The target is a response regulator from Pseudomonadota, possibly just one domain of it: MNATSSPRQDRIVVVDDDARIRDLLRRYLTQEGFDVLLAEDAKALARLQTRETIDLIVLDLMLPGKDGLSICR

The starting binder is a nanobody, numbered straight along its chain rather than by an antibody scheme: QVQLVESGGGLVRTGGSLRLSCAASGSIFRLNIWKWYRQAPGLQREWIATILGNDEGMYASSVEGRFTGSRENEETVYLYLNNLEPEDTAVYYCEVYDIIRNQSYWGQGTQVTVSS

Computed backbone of the complex, before any changes:
Amino acid sequence: MNATSSPRQDRIVVVDDDARIRDLLRRYLTQEGFDVLLAEDAKALARLQTRETIDLIVLDLMLPGKDGLSICR
Amino acid sequence: QVQLVESGGGLVRTGGSLRLSCAASGSIFRLNIWKWYRQAPGLQREWIATILGNDEGMYASSVEGRFTGSRENEETVYLYLNNLEPEDTAVYYCEVYDIIRNQSYWGQGTQVTVSS
Repeated sequence: MNATSSPRQDRIVVVDDDARIRDLLRRYLTQEGFDVLLAEDAKALARLQTRETIDLIVLDLMLPGKDGLSICR
Repeated sequence: QVQLVESGGGLVRTGGSLRLSCAASGSIFRLNIWKWYRQAPGLQREWIATILGNDEGMYASSVEGRFTGSRENEETVYLYLNNLEPEDTAVYYCEVYDIIRNQSYWGQGTQVTVSS
């Protein structure tokens, strides 16, 4: 992250296969001051990771059994 | 460490209303996602609402139009349950996902019982 003398928004990737969720989170996170990228699946995420500096990844929050919440159980 | 406490459950007649609350103890980053779930006896836990800090929310079709979530502040959310039916009887759980820490916290649940 190269934010030494010029402001740069932190970059978040939202990964979710539901377009409504991606759009909802994009609006919210953009309002909170983040640069937001979208990915519909892990393959799209992997492509972004090879091309972009990503500060944070938000995973499949609505999918049963496979979101970060399922892992915490 | 964050702990969530749900409250506001109870016994209510069909057609009645309740306000559930979920309060976090401890620090949560401002960037978070609140969700409500419920689990009726013998059924799987069901997602019912997602509430964001920009007053946007998303609801399951089974409760849309009857339930409304709102964020009171960065540590507290409400779920207004209106026009309750016996089928809404369940333990209601809240969850907060801290985006920065990539960590979810869960409450122990609050019982809602709707009598006919």

The site on the target takes in a helical stretch from Arg20 to Glu32, the nearby Phe34, and a strand from Leu56 to Leu59 that runs into a loop beginning at Asp60. Every structure and binding outcome here comes from prediction, and none has been measured. The starting nanobody, which has no reliably modelled position on the target, is the current lead. Mutations are always in the binder.

Step 1 puts isoleucine in place of Leu31 in CDR1 and methionine in place of Glu56 in CDR2. Between the current lead and this variant, neither is predicted to bind better. Neither docks convincingly, so there are no contacts to compare.

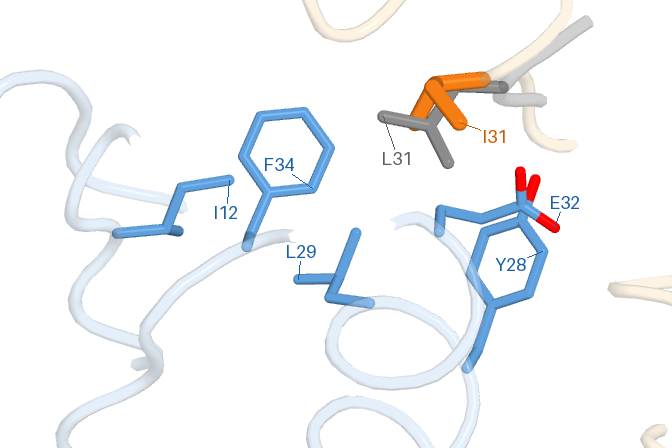
Isoleucine in place of Leu31 near the target's Tyr28, Leu29 and Phe34, with the old side chain gray, the new one orange and target residues blue. The close-ups each come from a single predicted structure, whose polar contacts are dashed; only those that persist from model to model count as bonds in the text.

Step 2 tries serine in place of Glu95 and tryptophan in place of Ile100, both in CDR3. Predicted affinity is conserved. Removing a charge and adding a large ring still leaves the placement uncertain.

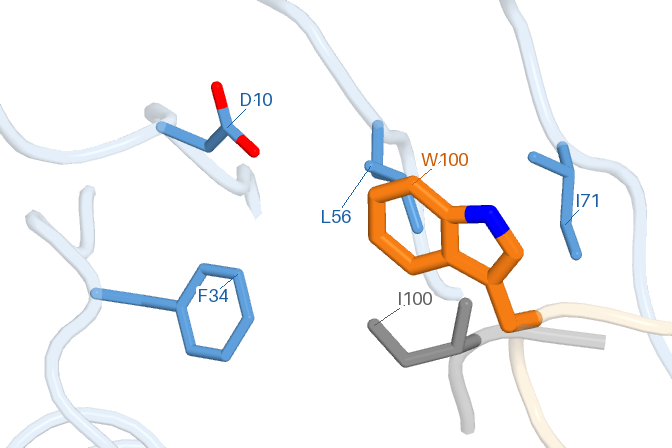
Tryptophan in place of Ile100, with the target's Asp10, Phe34 and Leu56.

Step 3 brings phenylalanine in place of Asn54 and tyrosine in place of Glu56 in CDR2, with aspartate in place of Ser104 in CDR3. Modelled binding is worse. Without a trustworthy pose, contacts cannot say why.

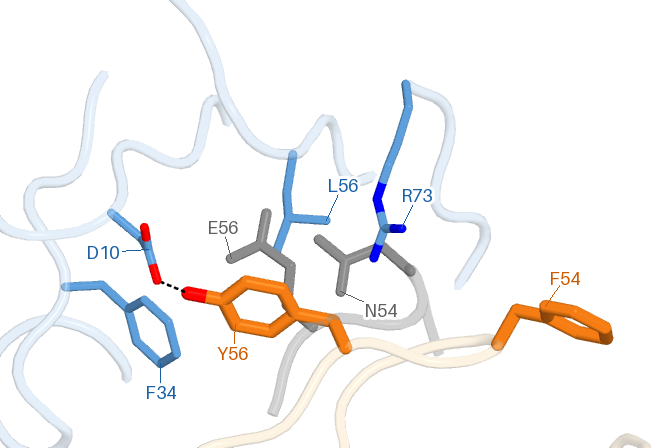
Phenylalanine at 54 and tyrosine at 56 near the target's Phe34 and Leu56, with the old binder overlaid on the new pose.

Step 4 puts tyrosine in place of both Arg30 and Leu31, and tryptophan in place of Leu52. Predicted binding falls. These aromatic rings in CDR1 and CDR2 offer plenty of surface, but no dependable interface emerges.

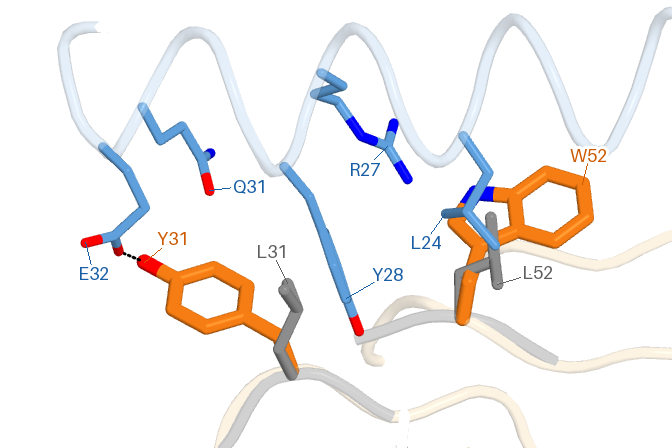
Tyrosine at 31 and tryptophan at 52 near the target's Leu24, Tyr28 and Glu32, with the old binder overlaid on the new pose.

Step 5 pairs serine in place of Gly53 with methionine in place of Glu56. The computed verdict is neutral for binding. The pose remains unresolved, and the starting sequence stays the current lead.

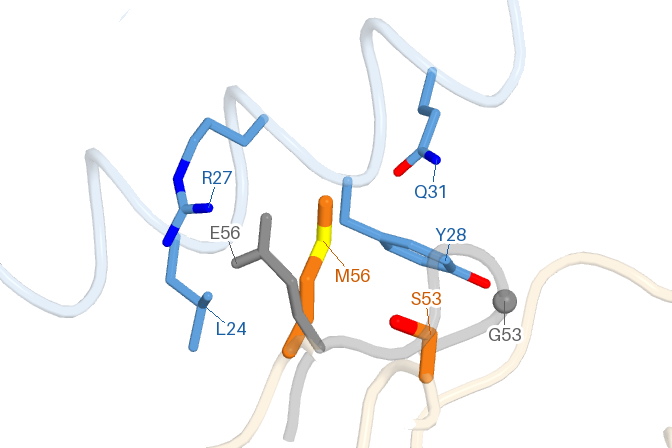
Serine at 53 and methionine at 56, with the target's Leu24, Arg27 and Tyr28.

Step 6 introduces glutamine in place of Asn102 and tyrosine in place of Ser104. These mutations are expected to leave the nanobody better able to bind, and both are kept. A credible pose appears, with CDR3 along the target's strand. Gln102 rests against the target's Leu56 and hydrogen-bonds to the backbone of Ile57, while Tyr104 grazes the target's Leu59 and Leu61. Glutamine is one carbon longer than asparagine, which may let its amide reach the strand, though either mutation could be responsible.

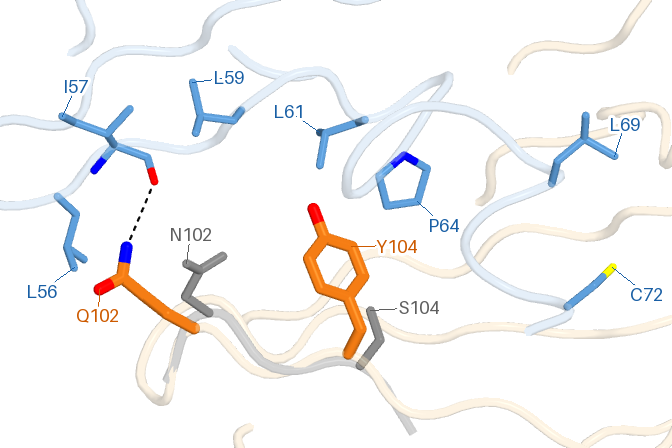
Glutamine at 102 and tyrosine at 104, with the target's Leu56, Ile57, Leu59 and Leu61.

Step 7 puts tyrosine in place of Glu56, threonine in place of Ile99 and tryptophan in place of Gln102. Of the two designs, the current lead is the better predicted binder. In the lead, Glu56 forms a salt bridge with the target's Arg27, Ile99 lies against the target's Val58, and Gln102 holds the strand. With all three replaced, the pose becomes uncertain again.

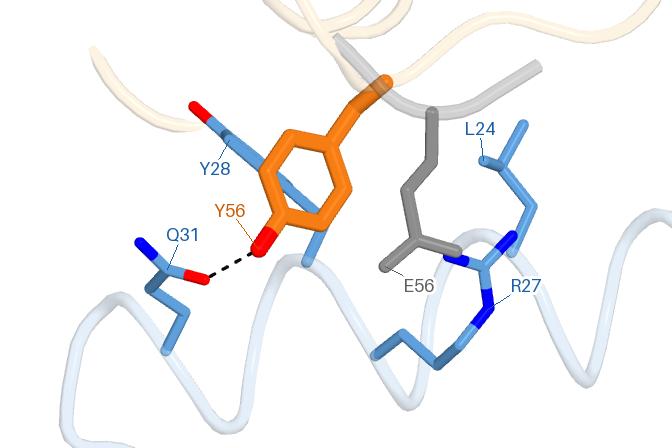
Tyrosine in place of Glu56, with the target's Leu24, Arg27 and Tyr28.

Step 8 tries valine in place of Leu52 and methionine in place of Glu56. Predicted affinity improves, and this becomes the current lead. Val52 keeps the target's Leu24 and Tyr28 but no longer reaches Leu25. Met56 gives up the salt bridge and lies across the target's Leu24, Arg27 and Tyr28, while the binder's Asn54 loses its contacts. A better nonpolar fit against the helix may outweigh those losses. Met56 showed no benefit earlier, but those designs had no settled pose.

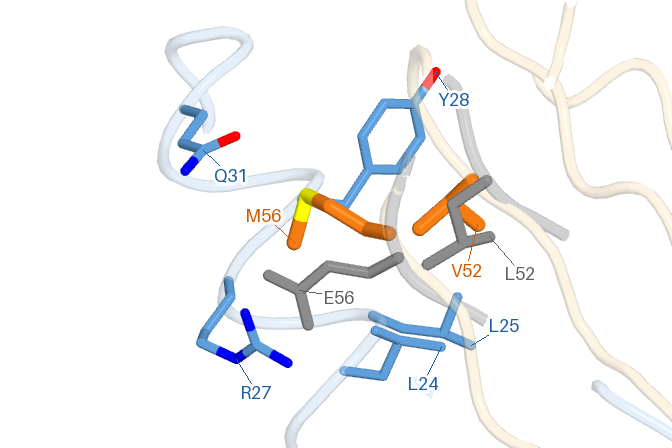
Valine at 52 and methionine at 56, with the target's Leu24, Leu25, Arg27 and Tyr28.

Step 9 combines valine in place of Ile33, threonine in place of Gly57, serine in place of Met58 and methionine in place of Gln102. Modelled binding is worse. Met58 in CDR2 sat against the target's Arg20 and Ile21, whereas the short serine only brushes the helix. Met102 cannot make the side-chain hydrogen bond to the target's Ile57, and the pose shifts. Val33 and Thr57 keep their predecessors' contacts, so positions 58 and 102 are the likelier causes.

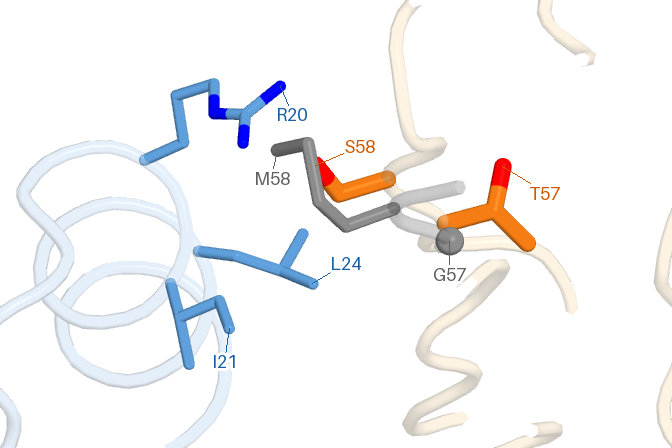
Threonine at 57 and serine at 58, with the target's Arg20, Ile21 and Leu24.

Step 10 puts phenylalanine in place of Ile33 and tyrosine in place of Ile100. Predicted binding falls. Position 100 makes no lasting contact either way. Phe33 in CDR1 reaches beyond the target's Leu25 to Val58 and Asp60, but the binder's Trp47 loses the target's Met62. The ring may be too bulky here: touching more residues need not mean fitting better.

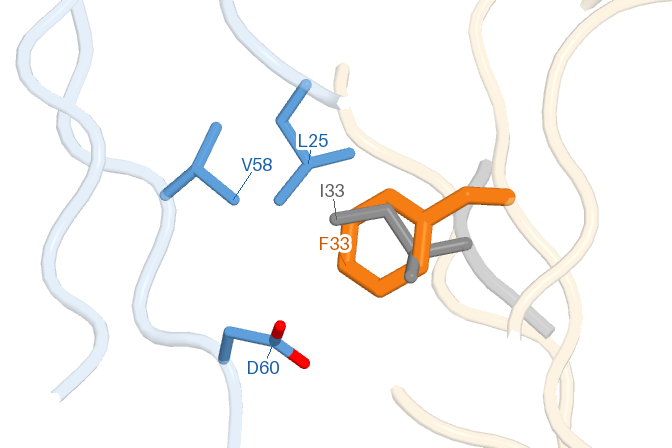
Phenylalanine in place of Ile33, with the target's Leu25, Val58 and Asp60.

Step 11 uses serine in place of Gly57 and valine in place of Ile99. The computed effect on binding is neutral, so neither is kept. Ser57 skims the target's Leu24 as glycine did, and the smaller Val99 retains the target's Val58 but lets go of Leu56. Gains and losses elsewhere seem to cancel.

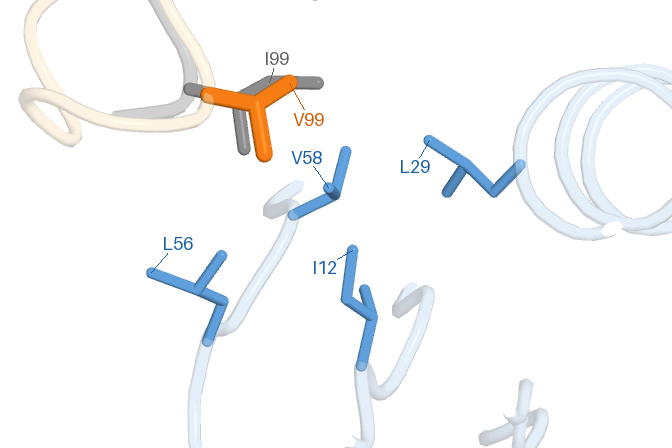
Valine in place of Ile99, with the target's Leu29, Leu56 and Val58.

Step 12 brings glutamate in place of Leu31, alanine in place of Gly53 and phenylalanine in place of Tyr104. The variant is expected to be less able to bind. Leu31 nestled among the target's Tyr28, Leu29, Glu32 and Phe34, and glutamate sets a like charge beside that Glu32. Phe104 lacks the hydroxyl with which Tyr104, in the current lead, bonds to the backbone of the target's Leu59. Either could outweigh Ala53's closer contact with the target's Tyr28.

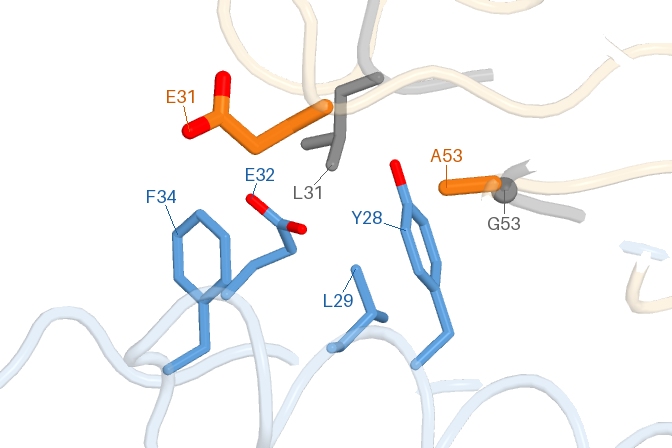
Glutamate at 31 and alanine at 53, with the target's Tyr28, Leu29, Glu32 and Phe34.

Step 13 puts valine in place of Leu31, glutamate in place of Met58 and phenylalanine in place of Tyr97. The variant is predicted to bind better than the current lead, and replaces it. Glu58 preserves methionine's packing on the target's Arg20 and Ile21, extends it to Leu24, and adds a salt bridge with Arg20. Val31 stays against the target's Tyr28, Glu32 and Phe34, and Phe97 in CDR3 stays against the target's Val58. The charge pair is an attractive explanation, though it is not tested alone.

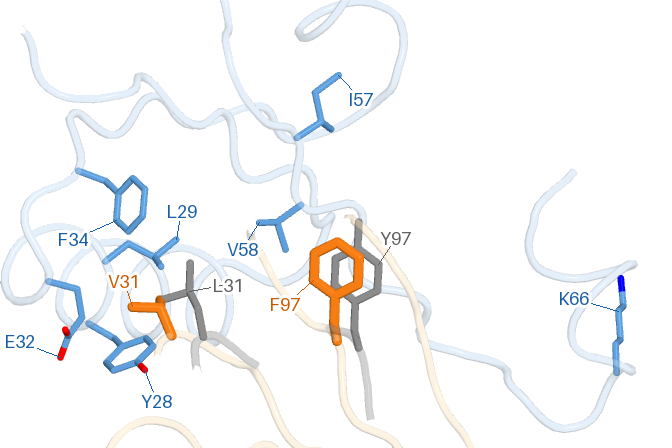
Valine at 31 and phenylalanine at 97, with the target's Tyr28, Glu32, Phe34 and Val58.

Step 14 introduces serine in place of both Asn54 and Gly57, valine in place of Ile99 and arginine in place of Ile100. Predicted affinity improves, and all four mutations carry forward. Position 99 trades the target's Leu29 for Phe34, Ser57 only skims the target's Leu24, and neither Ser54 nor Arg100 has a steady partner. The contacts do not explain this gain, and Ser57 with Val99 was neutral on an earlier lead.

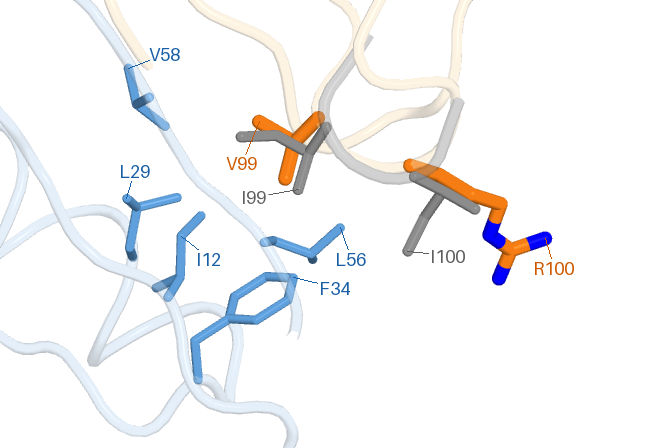
Valine at 99 and arginine at 100, with the target's Leu29, Phe34 and Leu56.

Step 15 tries valine in place of Asn32 and tyrosine in place of Glu58. Modelled binding is worse. Position 32 bonds to the target's Tyr28 through its own backbone, so that link survives. Tyr58 still lies on the target's Arg20 and Ile21, but the salt bridge goes, as does the bond from the binder's Tyr59 backbone to that arginine. A new salt bridge from the binder's Arg100 to the target's Asp10 apparently does not compensate.

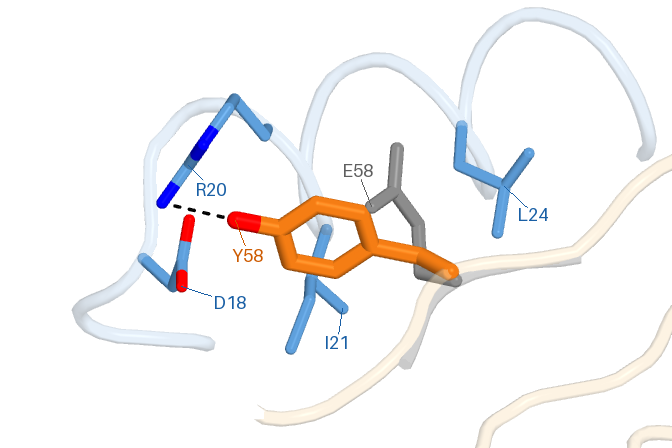
Tyrosine in place of Glu58, with the target's Arg20, Ile21 and Leu24.

Step 16 puts leucine back in place of Val52 and alanine in place of Glu58. Predicted binding falls. Leu52 regains the target's Leu25, but the binder's Thr50 loses the target's Leu24. Ala58 is uncharged and too short to do more than graze the helix. Together with the previous step, this suggests that the pairing with the target's Arg20 matters.

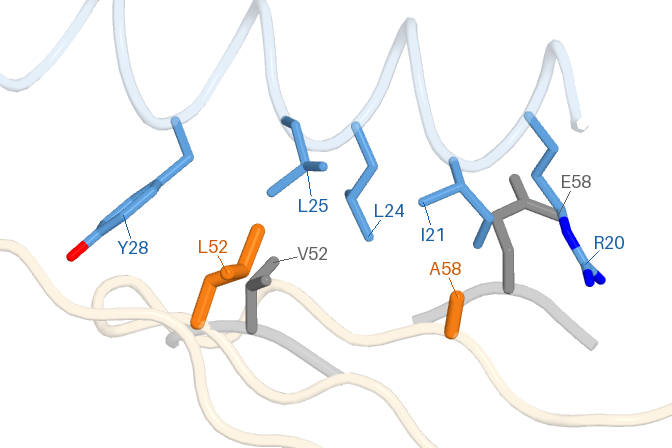
Leucine at 52 and alanine at 58, with the target's Arg20, Ile21, Leu24, Leu25 and Tyr28.

Step 17 pairs lysine in place of Ile33 with methionine in place of Val99. The computed verdict is strongly destabilizing for binding. Lys33 forms a salt bridge with the target's Asp60 but loses Val58, and Met99 moves from the target's Phe34 to Leu29. The pose shifts, and the binder's Gln102 loses its bond to the strand. Placing a charge against the target's nonpolar Leu25 may cost more than the salt bridge repays.

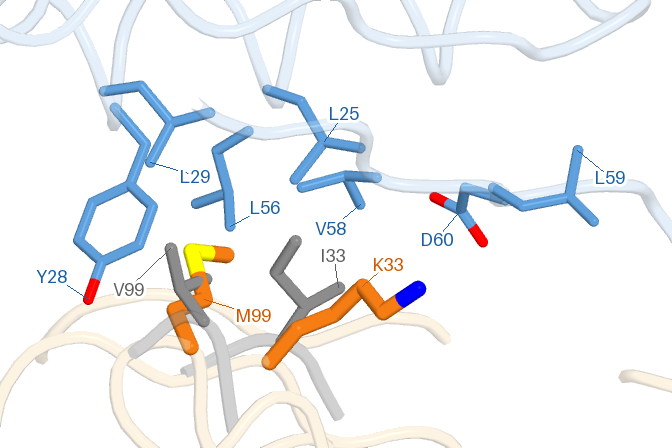
Lysine at 33 and methionine at 99, with the target's Leu25, Leu29, Val58 and Asp60.

Step 18 puts tyrosine in place of both Val31 and Phe97, and tryptophan in place of Gln102. The nanobody is expected to be far less able to bind. Tyr31 loses contact with the target's Tyr28, and the binder's Asn32 loses its backbone bond to that residue. Trp102 leans on the target's Leu56 and Ile57 without glutamine's hydrogen bond, although Tyr97 now bonds to that Ile57 backbone. Earlier leads tolerated Tyr97, so the bulk at 31 and 102 is the more likely problem.

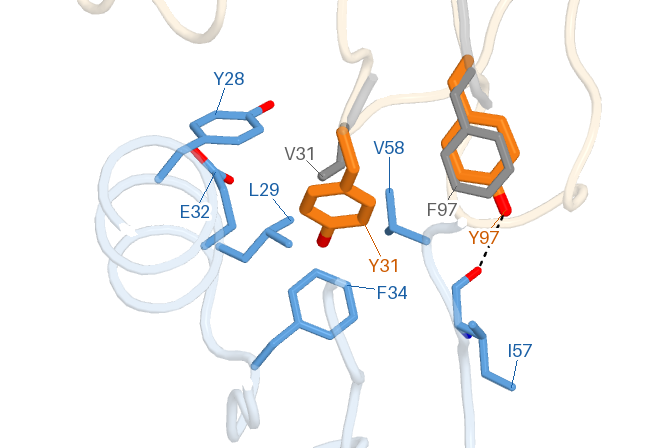
Tyrosine at 31 and 97, with the target's Tyr28, Phe34, Ile57 and Val58.

The best design overall is the lead from step 14, which has a confidently modelled interface and is predicted to bind far better than the start: QVQLVESGGGLVRTGGSLRLSCAASGSIFRVNIWKWYRQAPGLQREWIATIVGSDMSEYASSVEGRFTGSRENEETVYLYLNNLEPEDTAVYYCEVFDVRRQQYYWGQGTQVTVSS

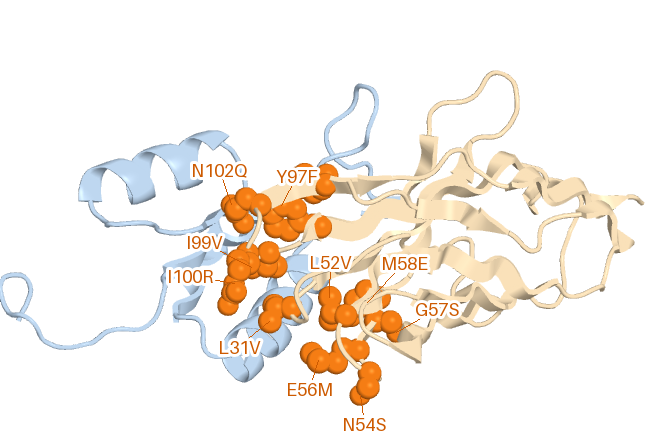
The whole final complex, with the target pale blue, the binder pale orange and side chains that differ from the start as orange spheres.

What this target wants has to be inferred, since the mutations came in groups. On its helix and neighboring Phe34, the predictions favor modest nonpolar side chains: valine at binder positions 31, 52 and 99, isoleucine at 33 and flexible methionine at 56. They favor glutamate at 58, facing the target's Arg20.

Along the target's strand, they favor phenylalanine at 97 against Val58, with glutamine at 102 and tyrosine at 104 to hydrogen-bond to the backbone. Unchanged binder residues complete the modelled interface. Arg30 and Lys35 pair with the target's Glu32 and Asp60, framework Tyr37, Arg45 and Trp106 hold the target's loop from Leu61 to Leu63, and Trp47 rests on the target's Ile21.

The predictions weigh against an acid or a large ring at binder position 31, bulk or charge at 33, short side chains or tyrosine at 58, and replacements at 102 or 104 that give up the hydrogen bonds to the strand.